# Shaping a minibinder for a clostridial alpha-E domain

How does a small protein grip a surface where oily and charged side chains sit side by side? Leucine, isoleucine and methionine favor burial, while lysine, arginine and aspartate need water or a polar partner. This largely helical site on an alpha-E domain-containing protein from Clostridia presents both kinds to a 63-residue minibinder.

Target sequence: MGIITLEKSDHLFWLGRYTERVHTTLKMYLKSSDRMIDSDPNYYAEYCKKIGITNIYGSRENFVKTYPFDESDPNSIISNLNRAYDNAIVMRDYIGTETMAYIQLAIDDIKTAERGDTPLADLMLAIDHILAFWGCVNDLIDDEQIRNIIKLGKGVERIDLYLSLNRCVSDIQKEYRRMKQFLAKSLMRYDESVLYTMDNMLSQYEFDYMNVRNLLRNLFVVSQ

Starting binder: MTLAEQLEHLADLISRIDDPDDPAYQKLSRRFFALLKEAKENGGELSEEEIVRIVLRVWDEFD

All structures and outcomes here are computed from predicted interfaces, and none is measured. Each step changes the binder and compares the variant with the incumbent, the best design so far.

## Step 1: Leu56Tyr and Trp59Tyr

Are Leu56Tyr, in helix 3, and Trp59Tyr, in the tail beyond it, tolerated without loss of affinity?

Result: Yes, predicted affinity is about unchanged, and the starting design remains the incumbent.

Leu56 rests against target Lys31, which Tyr56 only grazes. Trp59 lies against target Lys27, Leu30 and Ile127, and its backbone hydrogen-bonds to Lys31. Tyr59 keeps most of this, trading side-chain contact with Leu30 for Lys31. One aromatic ring seems able to stand in for another.

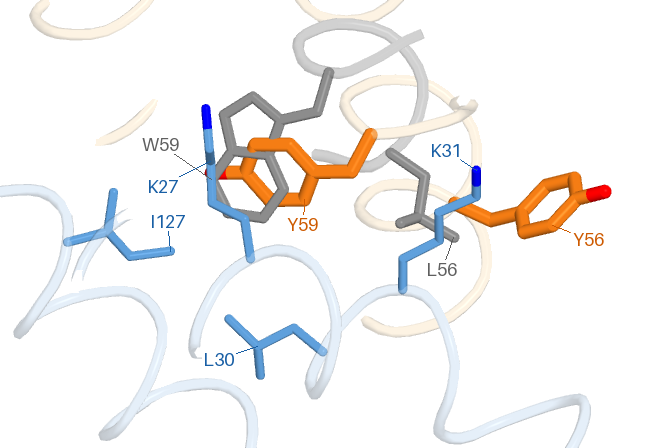
Leu56Tyr and Trp59Tyr near Lys27, Leu30, Lys31 and Ile127, with old side chains gray, new ones orange and target residues blue. Each close-up shows one of several predicted models, with close polar atoms joined by dashes; the text counts only contacts that most of the models share.

## Step 2: Gln26Val and Glu48His

Would you keep or drop a variant with Gln26Val in helix 2 and Glu48His in helix 3?

Result: Either way, predicted binding hardly shifts, so the incumbent stays.

Gln26 only skims target Leu131, Trp134 and Gly135. Glu48 does more, touching target Thr118 and Leu120 and hydrogen-bonding to the backbone of Leu120 and Ala121. Neither replacement holds a lasting contact. Binder Leu36 gains target Met124, but the contacts do not fully explain the tie.

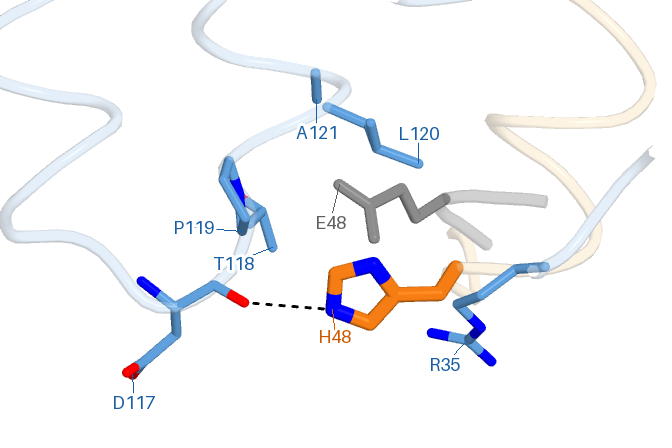
Glu48His beside target Thr118, Leu120 and Ala121.

## Step 3: Asp21Asn

Is this binder improved by Asp21Asn, in the loop before helix 2?

Result: It appears not; predicted binding is much the same, and the change is left behind.

Asp21 forms a salt bridge with target Lys154. Asparagine has a similar shape but no charge. The variant's placement is uncertain, though the tie suggests this bridge is dispensable.

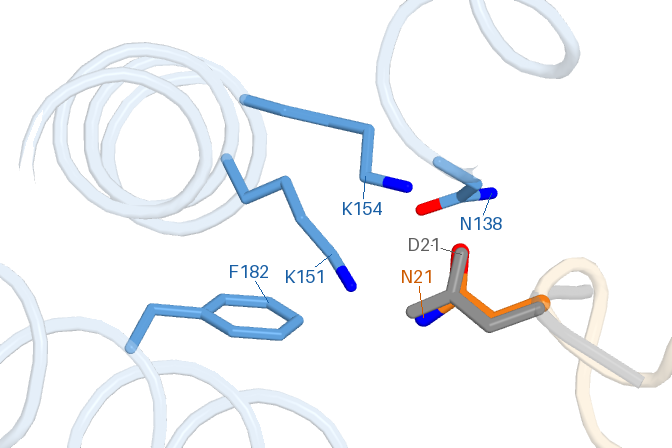
Asp21Asn, overlaid on the earlier design's pose, near target Asn138, Lys151 and Lys154.

## Step 4: Phe33Ala

True or false: with Phe33Ala in helix 2, the variant would outperform the incumbent.

Result: False, it is predicted to bind less well. Phe33 stays.

The ring lies against target Met124, Asp128 and Leu131. The alanine variant cannot be placed reliably, but a methyl group offers far less surface, so lost packing is the likely cause.

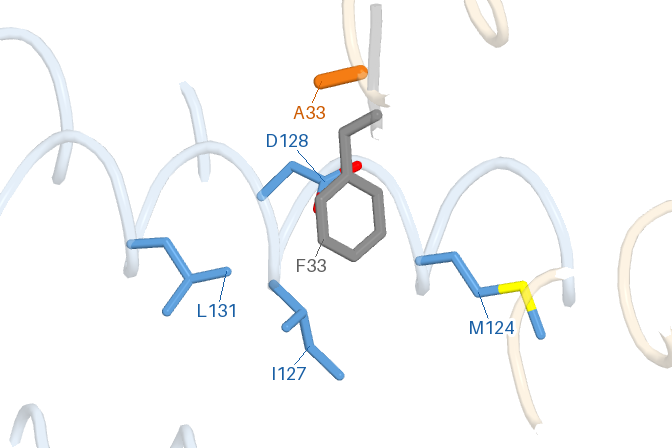
Phe33Ala beside target Met124, Ile127, Asp128 and Leu131.

## Step 5: Lys37Ile and Ile51Leu

What are Lys37Ile, in helix 2, and Ile51Leu, in helix 3, likely to do to binding?

Result: Likely nothing, according to the prediction, and the incumbent holds.

Lys37 only brushes target Leu125, as Ile51 does Ala121 and Met124. With the new pose unresolved, there is no sign that either nonpolar replacement makes more of those neighbors.

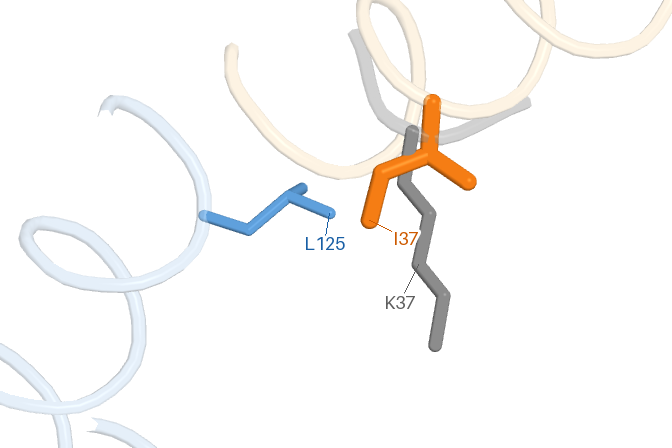
Lys37Ile near target Leu125.

## Step 6: Tyr25Met

Does Tyr25Met, in helix 2, leave binding unchanged?

Result: Yes, computed binding is about level, so Tyr25 is retained.

Tyr25 makes only glancing contact with target Lys27 and Leu131. Where the flexible methionine would sit is unclear, but the ring probably contributes little to the interface.

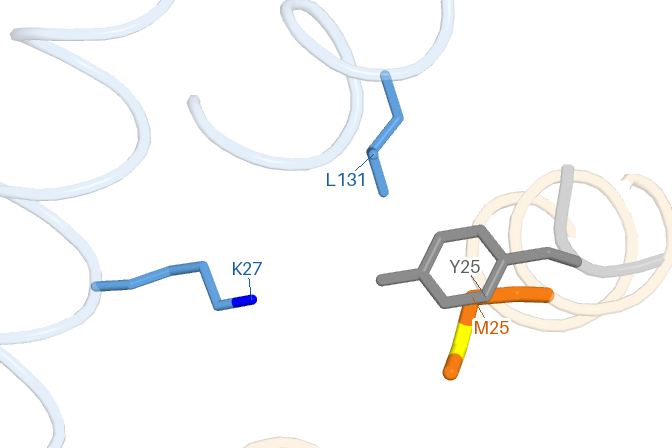
Tyr25Met near target Lys27 and Leu131.

## Step 7: Pro20Leu

Is the loop change Pro20Leu tolerated without loss of affinity?

Result: Yes, with no clear movement in predicted affinity. The incumbent continues.

Pro20 scarcely reaches target Arg158 and Arg178, whereas Leu20 settles against Arg158. Leucine can lean on the carbon chain of an arginine, but an extra contact need not bring an advantage.

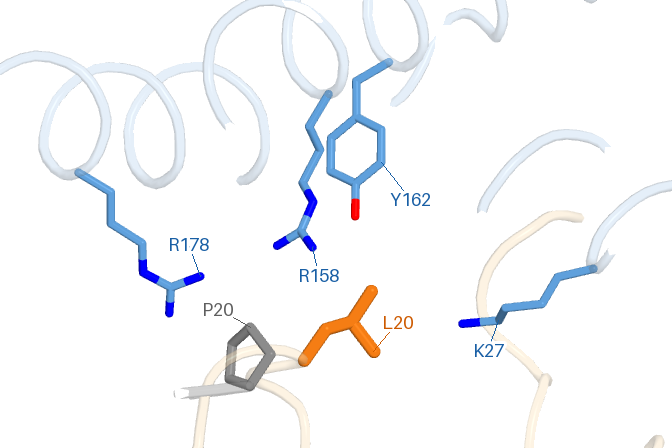
Pro20Leu near target Arg158, Tyr162 and Arg178.

## Step 8: Phe33Arg and Val55Thr

Would you keep or drop a variant combining Phe33Arg with Val55Thr, in helix 3?

Result: Drop it; predicted binding suffers.

Both original residues touch target Met124, and Phe33 also meets Asp128 and Leu131. Arginine could in principle pair with Asp128, but no dependable pose emerges. Putting a charge and a hydroxyl beside nonpolar surface is plausibly costly, though the blame cannot be divided between them.

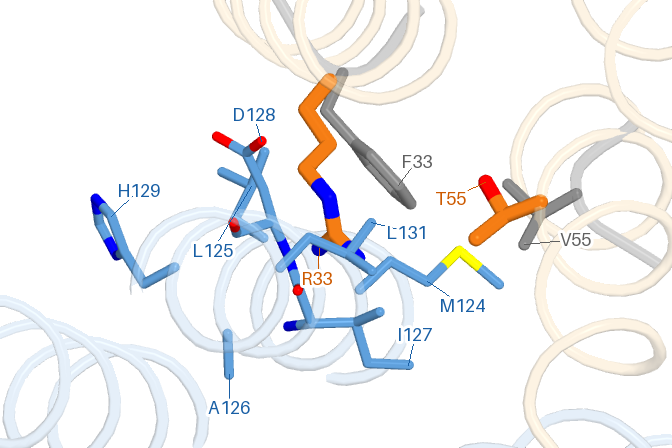
Phe33Arg and Val55Thr, overlaid on the earlier design's pose, near target Met124, Asp128 and Leu131.

## Step 9: Asp18Glu and Gln26Ser

Is this binder improved by Asp18Glu, in the loop, together with Gln26Ser?

Result: It appears not; the prediction is roughly even, and neither change carries forward.

Asp18 lies just within reach of target Lys174 and Arg178, and Gln26 sits at the fringe of Leu131, Trp134 and Gly135. Lengthening the acid and shortening the polar side chain may matter little because both begin loosely engaged. The new contacts are uncertain.

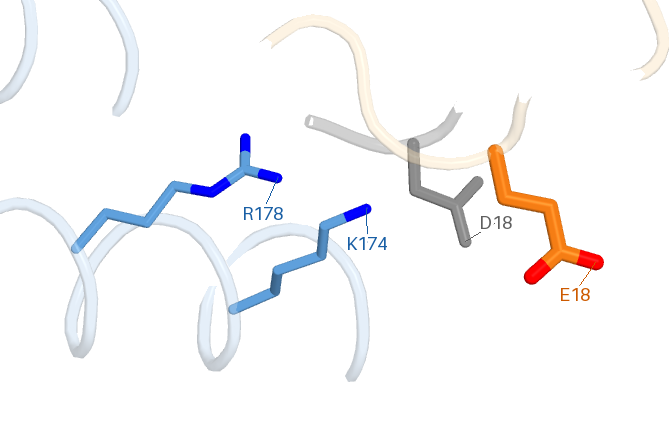
Asp18Glu near target Lys174 and Arg178.

## Step 10: Glu61Arg

True or false: the tail change Glu61Arg would put the variant ahead of the incumbent.

Result: False, the two are predicted to tie, so Glu61 remains.

Glu61 hydrogen-bonds to target Arg167 through its backbone, which any side chain would leave available. That may be why reversing the charge is tolerated, although the variant's pose is too doubtful to confirm it.

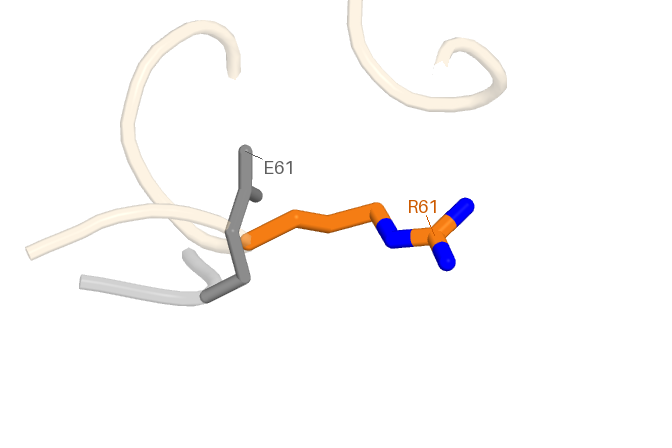
Glu61Arg, overlaid on the earlier design's pose, with no target residue close enough to draw.

## Step 11: Tyr25Trp and Glu61Ser

What's the pairing of Tyr25Trp and Glu61Ser likely to do to binding?

Result: Likely very little in the prediction, and the incumbent stands.

The larger Trp25 lies against target Leu131, which tyrosine only grazes. Ser61 loses the Arg167 hydrogen bond and finds no stable partner. Binder Leu56 gains target Leu30 and Asp34, while Trp59 loses its backbone bond to target Lys31. These effects may cancel, or all may be small.

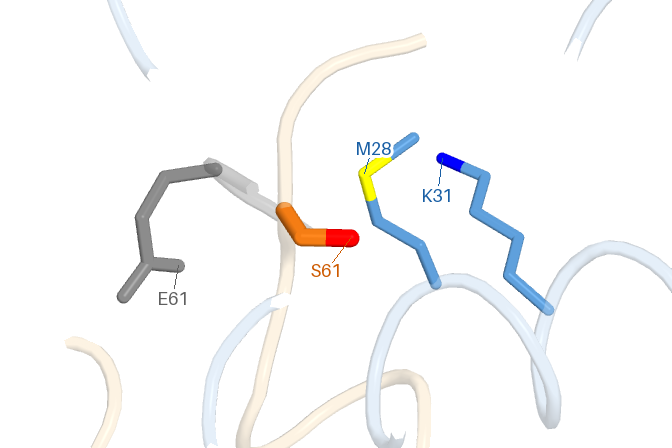
Glu61Ser near target Met28 and Lys31, with the old binder overlaid on the new pose.

## Step 12: Asp19Glu

Does the loop change Asp19Glu leave binding unchanged?

Result: Yes, expected binding is about the same, and the starting design is still the incumbent.

Asp19 nestles against target Arg178 and forms a salt bridge with it. Glutamate keeps the charge on a longer arm, so it might pair similarly, but its placement is not established.

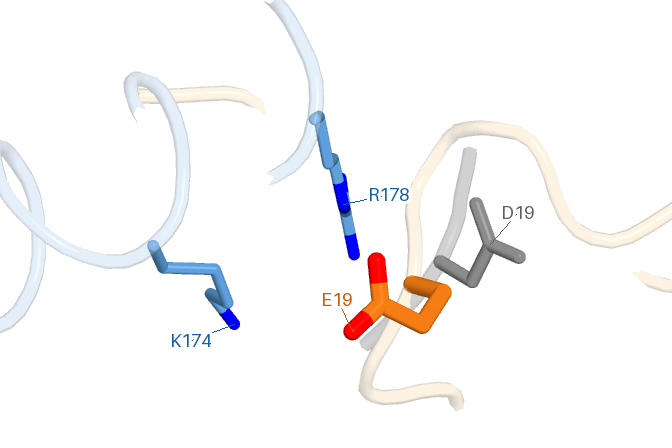
Asp19Glu, overlaid on the earlier design's pose, near target Lys174 and Arg178.

## Step 13: Lys37Arg and Val52Leu

Are Lys37Arg and Val52Leu, the latter in helix 3, tolerated without loss of affinity?

Result: Yes, and predicted affinity even improves. This variant becomes the incumbent.

Where Lys37 only brushes target Leu125, Arg37 lies against it and forms a salt bridge with Asp128. Arginine suits such mixed surface, offering both a carbon chain and a broad charged tip. Val52 touches target Leu120 and Met124; the longer Leu52 keeps Met124 and exchanges Leu120 for Leu30 and Asp34.

Nearby, binder Leu36 gains target Leu125, binder Ile51 settles on target Met124, and binder Arg53 pairs with target Asp38. Both helices seem better seated, but neither change can be credited alone.

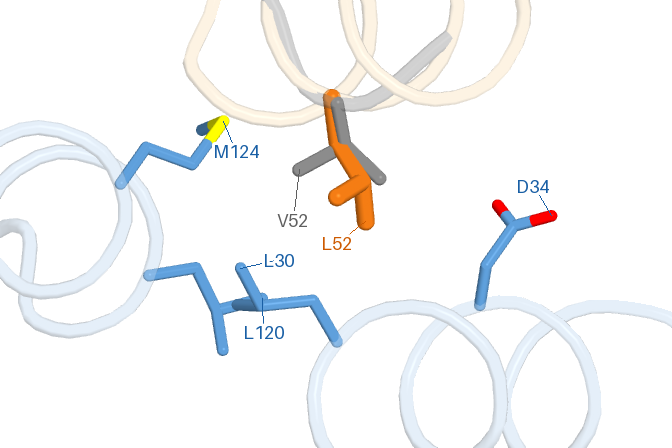
Val52Leu among target Leu30, Asp34, Leu120 and Met124.

## Step 14: Phe33Tyr and Glu61Asp

Would you keep or drop Phe33Tyr and Glu61Asp, added to this incumbent?

Result: Either way, computed binding barely shifts, so neither is adopted.

Phe33 now touches target Met124, Ile127, Asp128 and Leu131, and Tyr33 retains all but Met124. Preserving the ring probably preserves the useful packing. The shorter Asp61 gives up Glu61's salt bridge with target Lys27 and backbone bond to Arg167, again suggesting that little depends on position 61.

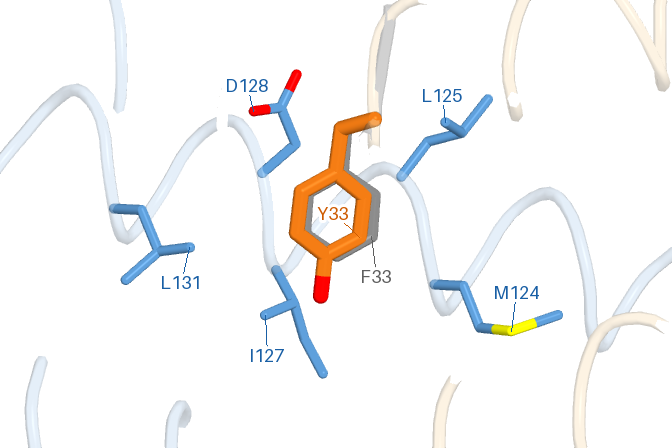
Phe33Tyr beside target Met124, Ile127, Asp128 and Leu131.

## Step 15: Trp59Tyr and Phe62Gln

Is this binder improved by the tail changes Trp59Tyr and Phe62Gln?

Result: It appears not; predicted binding holds level, and the incumbent is kept.

Tyr59 preserves tryptophan's contacts with target Lys27, Leu30 and Ile127 and adds Met124. Phe62 rests on target Thr24, Lys27 and Leu165, whereas polar Gln62 makes no persistent contact. Binder Arg30 also loses its salt bridge with target Asp128. The ring at 62 seems expendable, unless Tyr59 compensates for it.

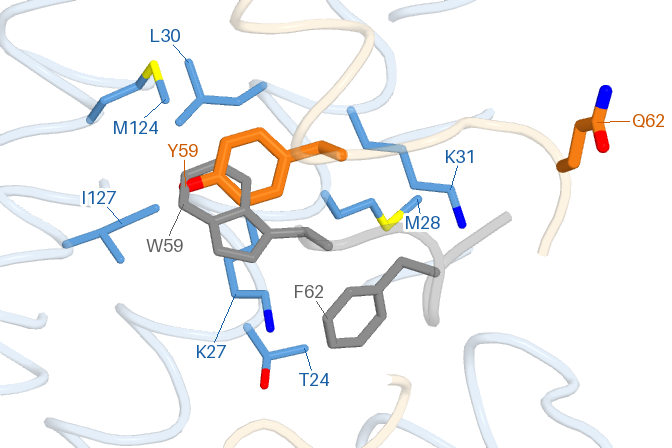
Trp59Tyr and Phe62Gln near target Thr24, Lys27, Leu30, Met124 and Ile127.

## Step 16: Val55Phe

True or false: the Val55Phe variant would outperform the incumbent.

Result: True, and by a large predicted margin. It takes over as the incumbent, retaining Arg37 and Leu52.

Val55 reaches only target Met124. Phe55 spans Leu30, Met124 and Ile127, so the ring probably fills nonpolar space that valine leaves open. Because this change comes alone, the gain can be assigned to it.

The surroundings adjust too. Binder Leu36 gains target Met124 as Phe33 releases it. In the binder's loop, Asp21 moves from target Lys154 to Asn138 and Lys151, and Asp19 loses its bridge to target Arg178.

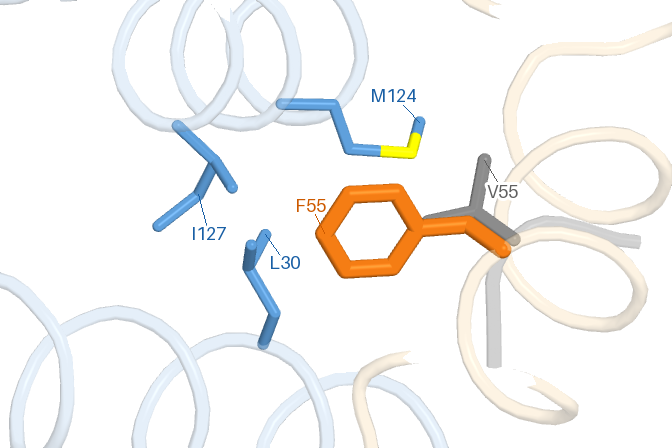
Val55Phe against target Leu30, Met124 and Ile127.

## Step 17: Phe33Leu

What's Phe33Leu likely to do to binding?

Result: Likely diminish it, and sharply in the prediction. Phe33 is retained.

Phe33 lies against target Asp128 and Leu131; Leu33 keeps Asp128 but trades Leu131 for Ile127. Binder Arg37 loses a hydrogen bond to target His129, and the loop returns to its earlier salt bridges. Considering the alanine, arginine and tyrosine variants too, this position seems to need a flat aromatic ring, with nonpolar character alone insufficient.

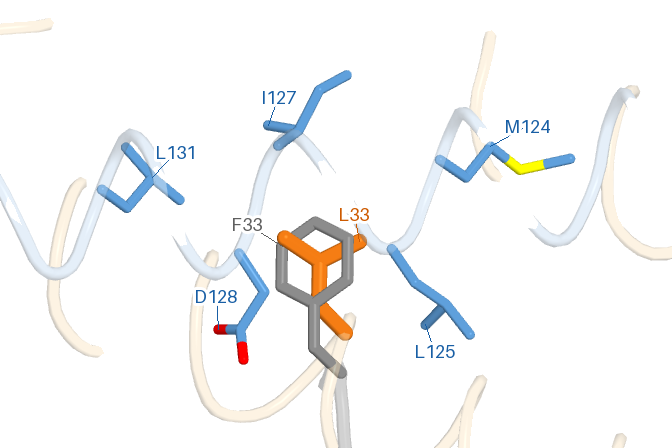
Phe33Leu beside target Ile127, Asp128 and Leu131.

## Step 18: Glu48Asp and Trp59Val

Do Glu48Asp and Trp59Val leave binding unchanged?

Result: No, predicted binding falls steeply, and the incumbent stays.

The shorter Asp48 keeps target Thr118 but loses Leu120 and the hydrogen bonds to the backbone of Leu120 and Ala121. Trp59 here touches target Lys27 and Leu131, while Val59 reaches only Lys27. Binder Leu36 also leaves target Met124.

Step 2 tolerates losing Glu48's contacts, and both tolerated replacements of Trp59 keep a ring, so suspicion leans toward valine. That is an inference, since neither change is isolated and the background differs.

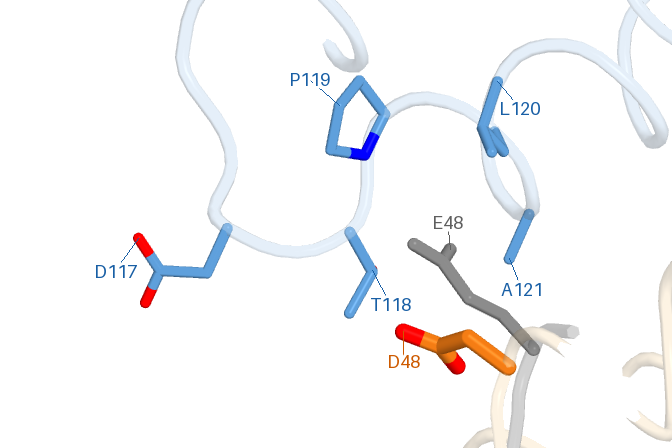
Glu48Asp beside target Thr118, Leu120 and Ala121.

## What this target wants

The best design overall comes from step 16 and carries Lys37Arg, Val52Leu and Val55Phe. It is predicted to bind far better than the start, with a confidently modelled interface.

Final binder: MTLAEQLEHLADLISRIDDPDDPAYQKLSRRFFALLREAKENGGELSEEEILRIFLRVWDEFD

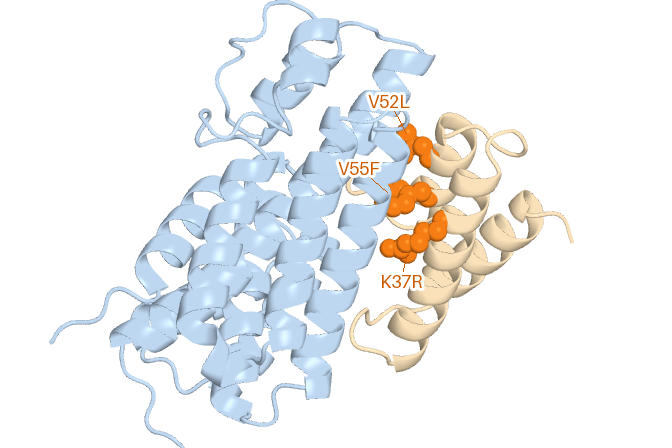
The final complex, with the target pale blue, the binder pale orange and side chains that differ from the start shown as orange spheres.

The predictions favor close packing over target Leu30, Met124, Ile127 and Leu131. The clearest preferences are for phenylalanine at binder position 55 and an aromatic ring at 33, with another ring probably valuable at 59. Leu52 and Arg37 are favored as a pair, the leucine extending the nonpolar contact and the arginine joining target Leu125, Asp128 and His129.

Around this center, binder Lys40 pairs with target Asp122, binder Arg53 with target Asp34 and Asp38, and binder Glu48 bonds to the target backbone, though none is shown to be essential. Changes at binder positions 18 to 21, 25, 26, 61 and 62 make little predicted difference.

The predictions argue against replacing the ring at 33 with a small or aliphatic side chain, making 33 and 55 polar together, and shortening 48 and 59 together.